The target is a rhodanese domain-containing protein from the fish group Percomorphaceae, possibly just one domain of it. Its site combines a leucine-rich N-terminal helix with a nearby loop and the helix that follows it.

Target sequence: YLNSILCLCHGLLCSKHQKSPRKGTKEISYEELKALVGKSPNLILIDVRSEEEVAKGHIPGSINIPLNTVEGALKMNPDEFKVRYGVTKPLLDAPELVFHCQIGKRGAMATTKAHQLGYVNARNYAGAYSEWSKKEGK

Starting minibinder, 93 residues: SNEPRRRFLRRFRNVFRDVIREIKRISVEDEDKIEELLSDEGLRRIIRRYMPGASERTVRVLIEGLKIMAKLYITHGISQEEIEAHFDEVIAQ

In silico complex, binder last:
């Protein structure tokens, strides 16, 4: 019976790789994100969790913009964005724009919205803070 | 015959459906509740509802499979309908 479960999971993972890019969000791995955090001046990492969640721990250098405000933030003029969030608003072609949340759902939603607004390189860190905290907290 | 295998896989499909039903009831602002649902203990509780006599080895494999399927569903990688189509294909083998 266990081989049937392996067959199921393998088939599902193969289906994901064959999927049209139109249906999936762009993703970044833990390893790639780890290489950027604290090292790339171009990284713009947006944590779309609530302020309460971020107060309990966050990825170093992340900017908190809760999901329900992220669309408004990305439509904001650059000067207002800088005043409100303390960093330069991402350009539409920003190469290292990353969204994340706790488990990946809100991050996927934010990434989709960013793509609709023209942020063509936006990616979701699907492992999210759940994965980050486990790997960093050992 | 393959009937014991098919019966097992149908029960597992019901576990999967229950997990997705619970995820759908949870607000996006409550991802901590989704995380608790998808913890080892959360998934074990649901599995035991459908398979109370399953060995711990079997339960561990089911948990890992459910985490893969739920992550694909949550991140909009694969729909519930697509995952169930794969279940049906494997059951028919």
């Amino acid at each position: 019976y266990l081989n049937s479960i392996l067959c199921l999971c393998h088939g599902l993972l193969c289906s994901k790789h064959q999927k049209s890019p139109r249906k999936g969000t762009k993703e970044i791995s833990y390893e790639e994100l780890k290489a950027l955090v604290g090292k790339s001046p171009n990284l713009i990492l947006i944590d779309v969790r609530s302020e309460e969640e971020v107060a309990k721990g966050h990825i170093p250098g992340s900017i908190n913009i809760p999901l329900n405000t992220v669309e408004g933030a990305l439509k904001m003029n650059p000067d207002e964005f800088k005043v409100r969030y303390g960093v330069t608003k991402p350009l539409l072609d920003a190469p290292e724009l990353v969204f994340h949340c706790q488990i990946g759902k809100r991050g996927a939603m934010a990434t989709t919205k960013a793509h609709q607004l023209g942020y063509v390189n936006a990616r979701n860190y699907a492992g999210a803070y759940s994965e980050w905290s486990k790997k960093e907290g050992k | 015959s393959n009937e014991p295998r098919r019966r097992f896989l149908r029960r597992f499909r019901n576990v999967f459906r229950d997990v997705i039903r619970e995820i759908k009831r949870i607000s996006v602002e409550d991802e901590d509740k989704i995380e608790e649902l998808l913890s080892d203990e959360g998934l074990r509780r649901i599995i035991r509802r459908y398979m109370p006599g399953a060995s711990e080895r079997t339960v561990r494999v089911l948990i890992e499979g459910l985490k893969i399927m739920a992550k694909l569903y949550i991140t909009h990688g694969i729909s519930q309908e697509e995952i169930e189509a794969h279940f049906d294909e494997v059951i028919a083998q």

All structures and outcomes here are model predictions, so experiments might show something different. Each step applied one or two swaps to the parent, meaning the best design up to then.

The first step was T75→L, in binder helix 4, where the threonine lay against target G104. Here's what it did to predicted affinity: it lowered it. The complex could no longer be placed confidently. Leucine may have been too bulky for a spot so close to the target's backbone.

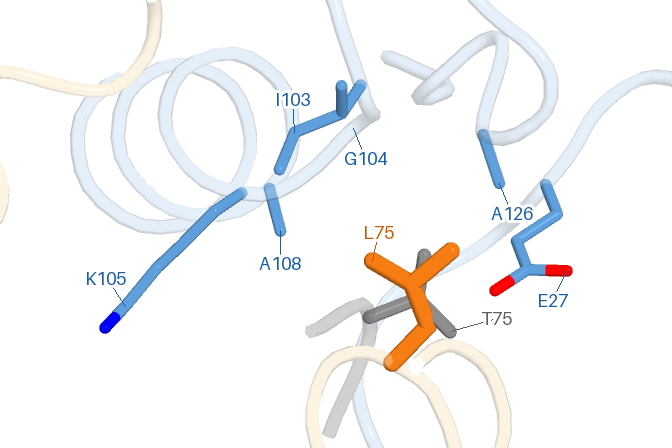
T75→L near target E27, G104 and A126, with the old side chain gray, the new one orange and target residues blue. Throughout, dashed lines are the polar contacts of just the one model drawn; the discussion ignores those that don't recur across predictions.

Next came L9→D + E35→R. In helix 1, L9 had touched target S4, while E35 in helix 2 rested on target I103 and hydrogen-bonded to S130. The mutant's predicted binding was greatly diminished, with no reliable docking. A charge beside the greasy target helix and the loss of a hydrogen-bond acceptor were both plausible causes.

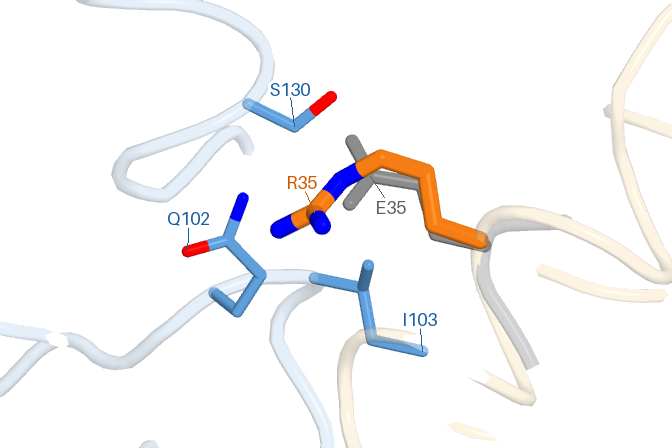
E35→R, overlaid on the earlier design's pose, with target Q102, I103 and S130.

G77→A altered the loop after helix 4, where the glycine backbone hydrogen-bonded to target K19. Swapped into the parent, it boosted predicted binding and was carried forward. Alanine kept that bond and added packing on target K16, while binder I74 reached target I103 and binder E82 bonded to target S15. The methyl probably filled a small gap and may have steadied the loop.

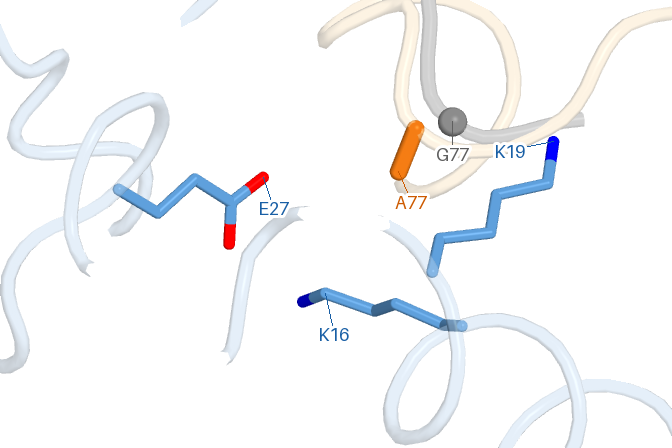
G77→A with target K16, K19 and E27.

In I23→F + I34→L, the helix 1 isoleucine had only grazed target K105, and the helix 2 one had sat on target I103. Modeling suggested that the binder lost a great deal of affinity, and its placement became uncertain. Both positions stayed hydrophobic, so shape was the likely problem, though neither swap was tested alone.

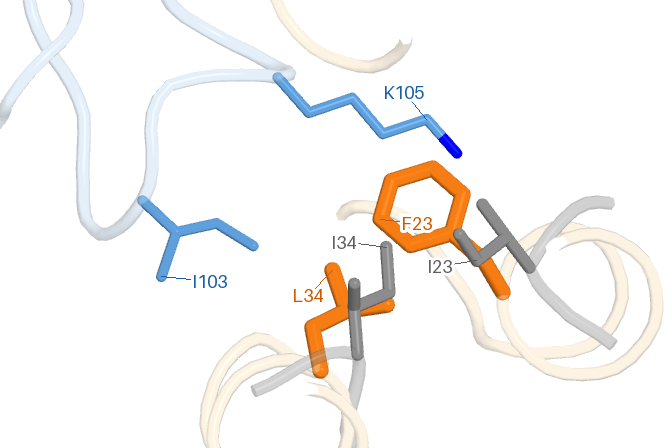
I23→F + I34→L with target I103 and K105.

F8→I replaced a helix 1 ring that lay against target Y1 and I5. Introduced into this parent, it was a setback for predicted binding. Isoleucine held on to Y1 but not I5. Binder T58 gained a hydrogen bond to Y1, and binder E82 lost its bond to target S15. The shorter side chain apparently covered less of the target helix in this arrangement.

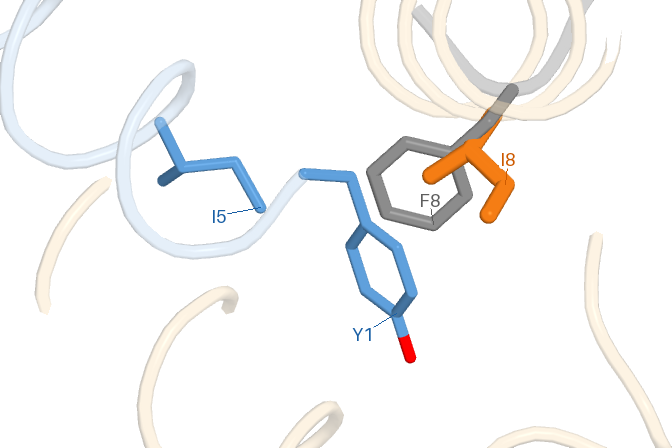
F8→I with target Y1 and I5.

E31→M changed a helix 2 glutamate nestled against target C101, Q102, I103 and R106. It had hydrogen-bonded to the backbone of Q102, I103, K105 and R106, and formed a salt bridge with R106. Here's what the swap did in the model: it cut affinity sharply, leaving no trustworthy complex. Backbone NH groups beside an arginine make a good cradle for an anion, and methionine presumably could not satisfy them.

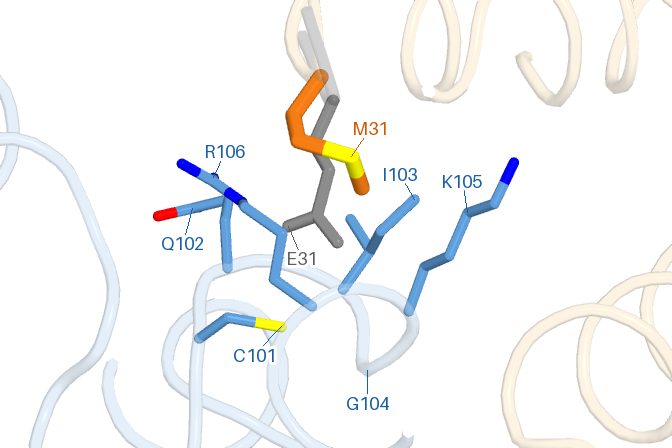
E31→M, overlaid on the earlier design's pose, with the target stretch from C101 to R106.

The following step paired R5→S + L62→V. Helix 1's R5 had touched target Y1 and hydrogen-bonded to S4, and helix 4's L62 had leaned on target I5. Computed binding of the mutant was strongly diminished. Serine kept only the Y1 contact, and valine hardly reached I5. Despite some new packing elsewhere, the hydrogen bonds to target K19 and S15 disappeared. Shortening both side chains may have let the binder shift.

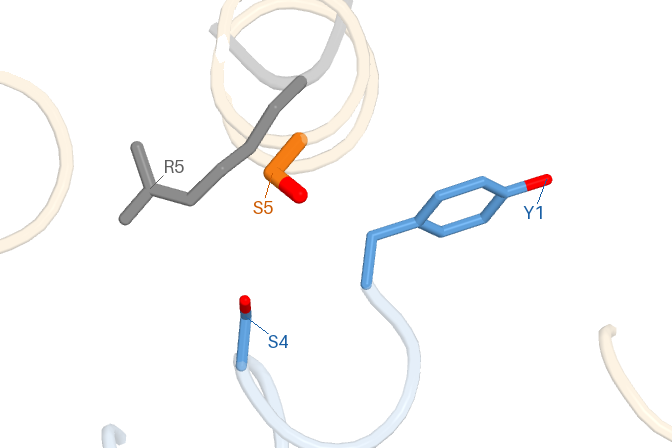
R5→S with target Y1 and S4.

R57→N shortened a helix 4 residue that rested on target L2. Swapped into the parent, it did not appreciably alter predicted binding, and it was not kept. Asparagine only brushed L2, suggesting that this contact contributed little.

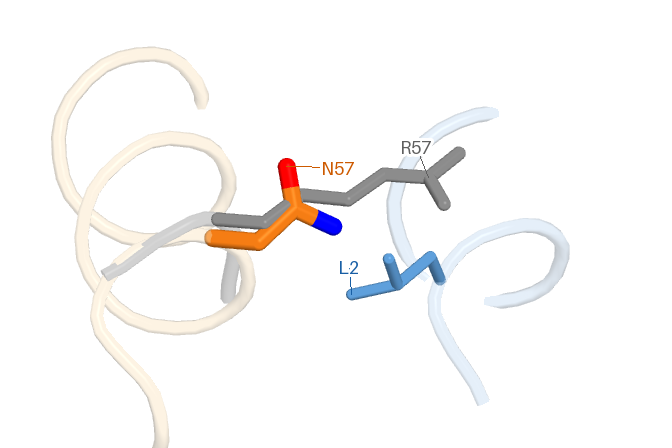
R57→N with target L2.

Then came L72→P + H76→N. Late in helix 4, L72 had contacted target L13 and K16, and H76 in the following loop had contacted target A108. Modeling suggested that the binder gained affinity, and this became the parent.

The new residues did little directly, with proline skimming target L13 and asparagine skimming target R22. Elsewhere, binder F12 gained target C9, and binder V61 and E64 gained target L6. Binder K71 lost its bonds to the target backbone, and binder L9 left target S4. The pair may have reshaped the end of helix 4 and reseated the target helix, but the credit could not be divided.

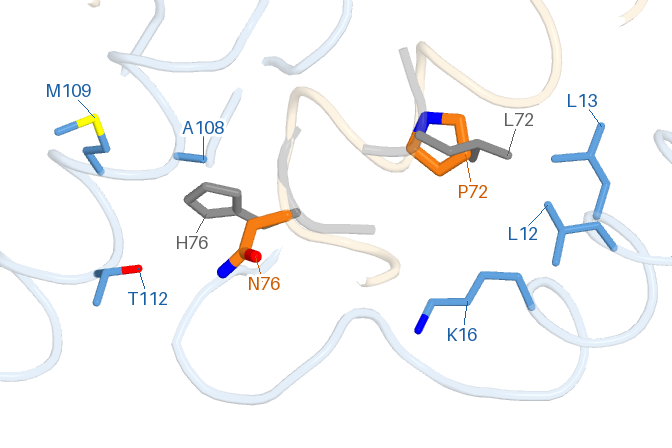
L72→P + H76→N with target L13, K16 and A108.

I74→T changed a helix 4 residue lying against target I103 and K105. Introduced into this binder, it was a major setback for predicted binding, and no dependable pose emerged. Threonine is also β-branched but is smaller and polar, so the position probably needed a hydrophobe to cover I103 and the lysine's aliphatic stem.

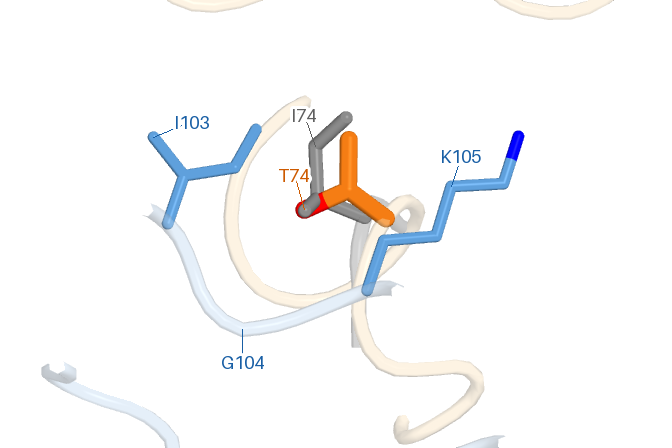
I74→T with target I103, G104 and K105.

E31→R + I68→Y involved the glutamate bonded to the target's loop backbone and R106, plus a helix 4 isoleucine touching target C9, H10 and L13. Here's what the pair did to modeled affinity: it lowered it drastically, and the binding mode became unclear. A cation facing an anion-binding pocket could have been enough, so tyrosine's own effect remained unknown.

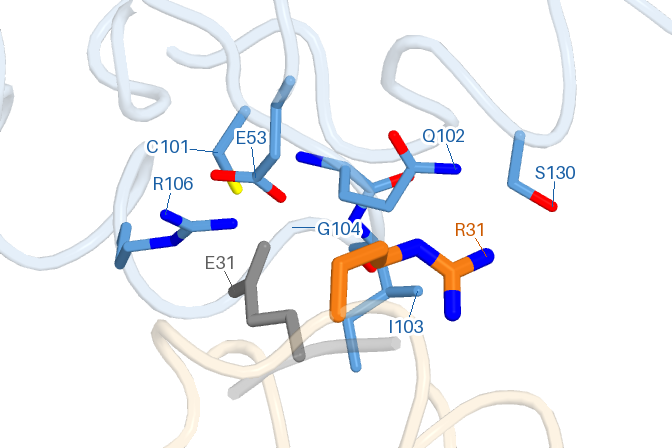
E31→R, overlaid on the earlier design's pose, with target C101, Q102, I103 and R106.

F8→I was then tried on the parent carrying P72 and N76, where the phenylalanine still touched target Y1 and I5. The mutant's predicted binding was enhanced, and the swap was carried forward. This time isoleucine retained both contacts, and neighboring binder L9 settled onto target S4, I5 and L8. Binder contacts with target Q102, L2 and H10 were lost. The reseated target helix may have suited a smaller residue, which would explain why the same swap fared differently in different parents.

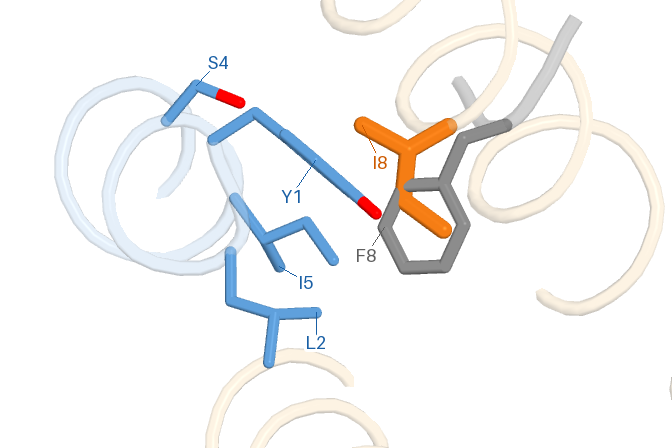
F8→I with target Y1, L2, S4 and I5.

V90→T added a hydroxyl in helix 5, where valine lay on target L8. Swapped into the parent, it left computed binding about the same and was not adopted. The similarly shaped threonine still touched L8, so shape seemed to matter more than polarity here.

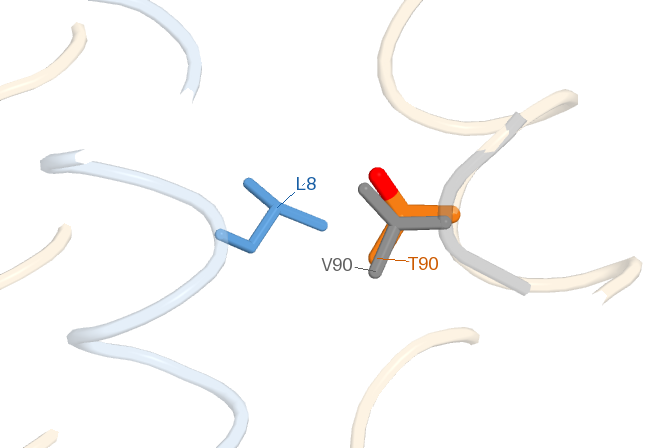
V90→T with target L8.

E31→S + G65→L combined the glutamate in the target's loop pocket with a helix 4 glycine in faint contact with target L6 and C9. Modeling suggested a large loss of affinity, with no convincing placement. Serine, like methionine and arginine before it, lacked the carboxylate that the pocket seemed to require. Leucine might also have crowded the target helix, but it was not tested separately.

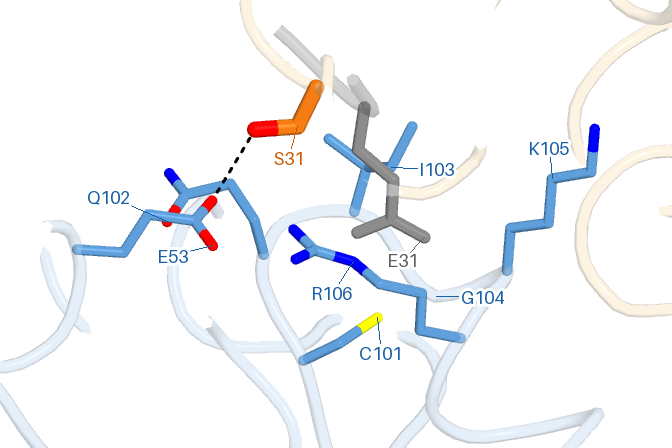
E31→S with the target stretch from C101 to R106.

I78→N changed a binder loop residue that covered target L12. Introduced into this binder, it was a setback for predicted binding. Asparagine left L12 and only grazed target R22. Binder L9 also lost target L8, and binder V28 and E29 lost their packing and salt bridge, respectively, with target R106. Giving up a hydrophobic contact probably loosened the wider fit.

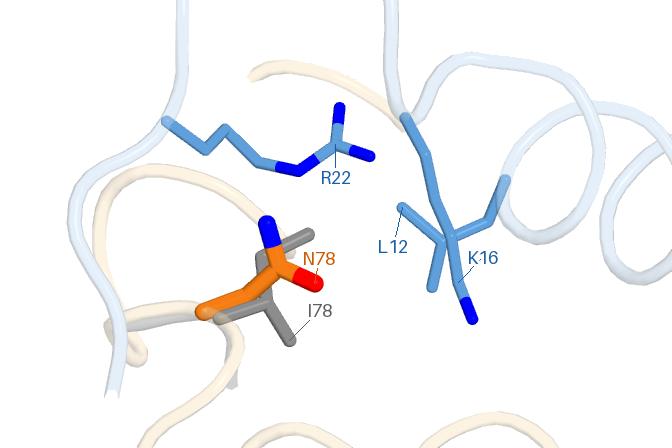
I78→N with target L12, K16 and R22.

R5→E reversed a charge in helix 1, where the arginine by now only brushed target Y1 and S4. Here's what that did to predicted affinity: it lowered it. Glutamate touched both residues and hydrogen-bonded to S4, and some contacts returned elsewhere. However, binder L9 lost target S4 and L8, and binder N76 lost target T25. With gains and losses mixed, the contacts did not clearly explain the drop.

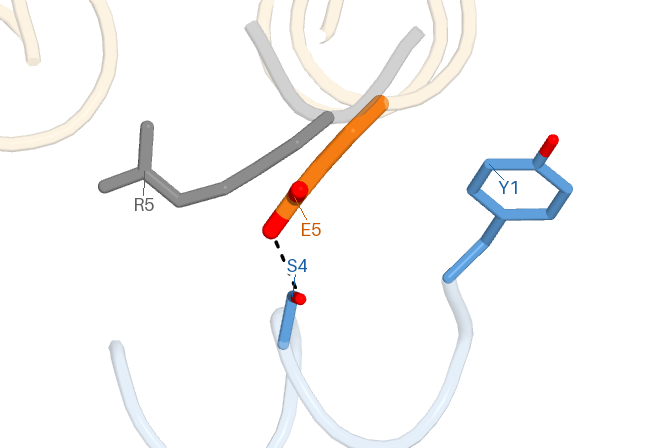
R5→E with target Y1 and S4.

The best design overall carried F8→I + L72→P + H76→N + G77→A. Its predicted binding was far better than the start's, and its interface was modeled with confidence. In that complex, binder P72 and A77 rested on target K16, and binder N76 hydrogen-bonded to target R22.

Final sequence: SNEPRRRILRRFRNVFRDVIREIKRISVEDEDKIEELLSDEGLRRIIRRYMPGASERTVRVLIEGLKIMAKPYITNAISQEEIEAHFDEVIAQ

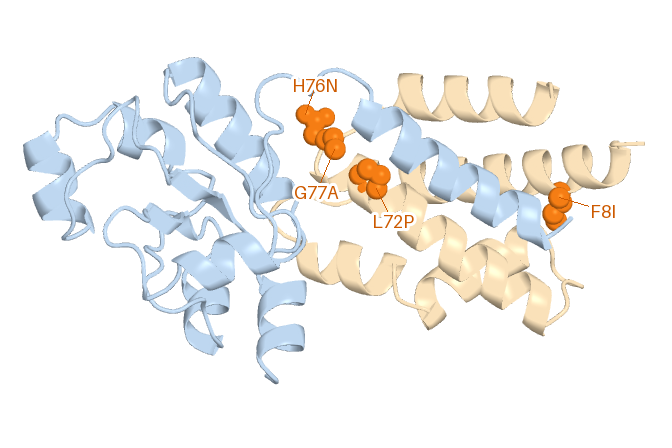
The whole final complex, with the target pale blue, the binder pale orange and side chains that differ from the start as orange spheres.

For this target, the predictions favored a glutamate at binder position 31, meeting the target's Q102–R106 backbone and the R106 charge. Every variant without it was predicted to bind far worse. Around that anchor, they favored isoleucine at binder 74 against target I103 and K105, and threonine over leucine at binder 75 beside target G104.

They also favored hydrophobic cover for the target's N-terminal helix, supplied by binder I8, L9, F12, V61, L62, I68, M69 and I78 against target I5, L6, L8, C9, L12 and L13. Alanine suited binder 77, proline and asparagine suited 72 and 76 as a pair, and isoleucine at 8 helped only once that pair was present. Binder 57 tolerated asparagine, and 90 tolerated threonine.

The changes to avoid, going by the predictions, were removing the carboxylate at 31, making 74 or 78 polar, adding bulk at 75, and putting glutamate at 5, even though it made more direct contact with the target.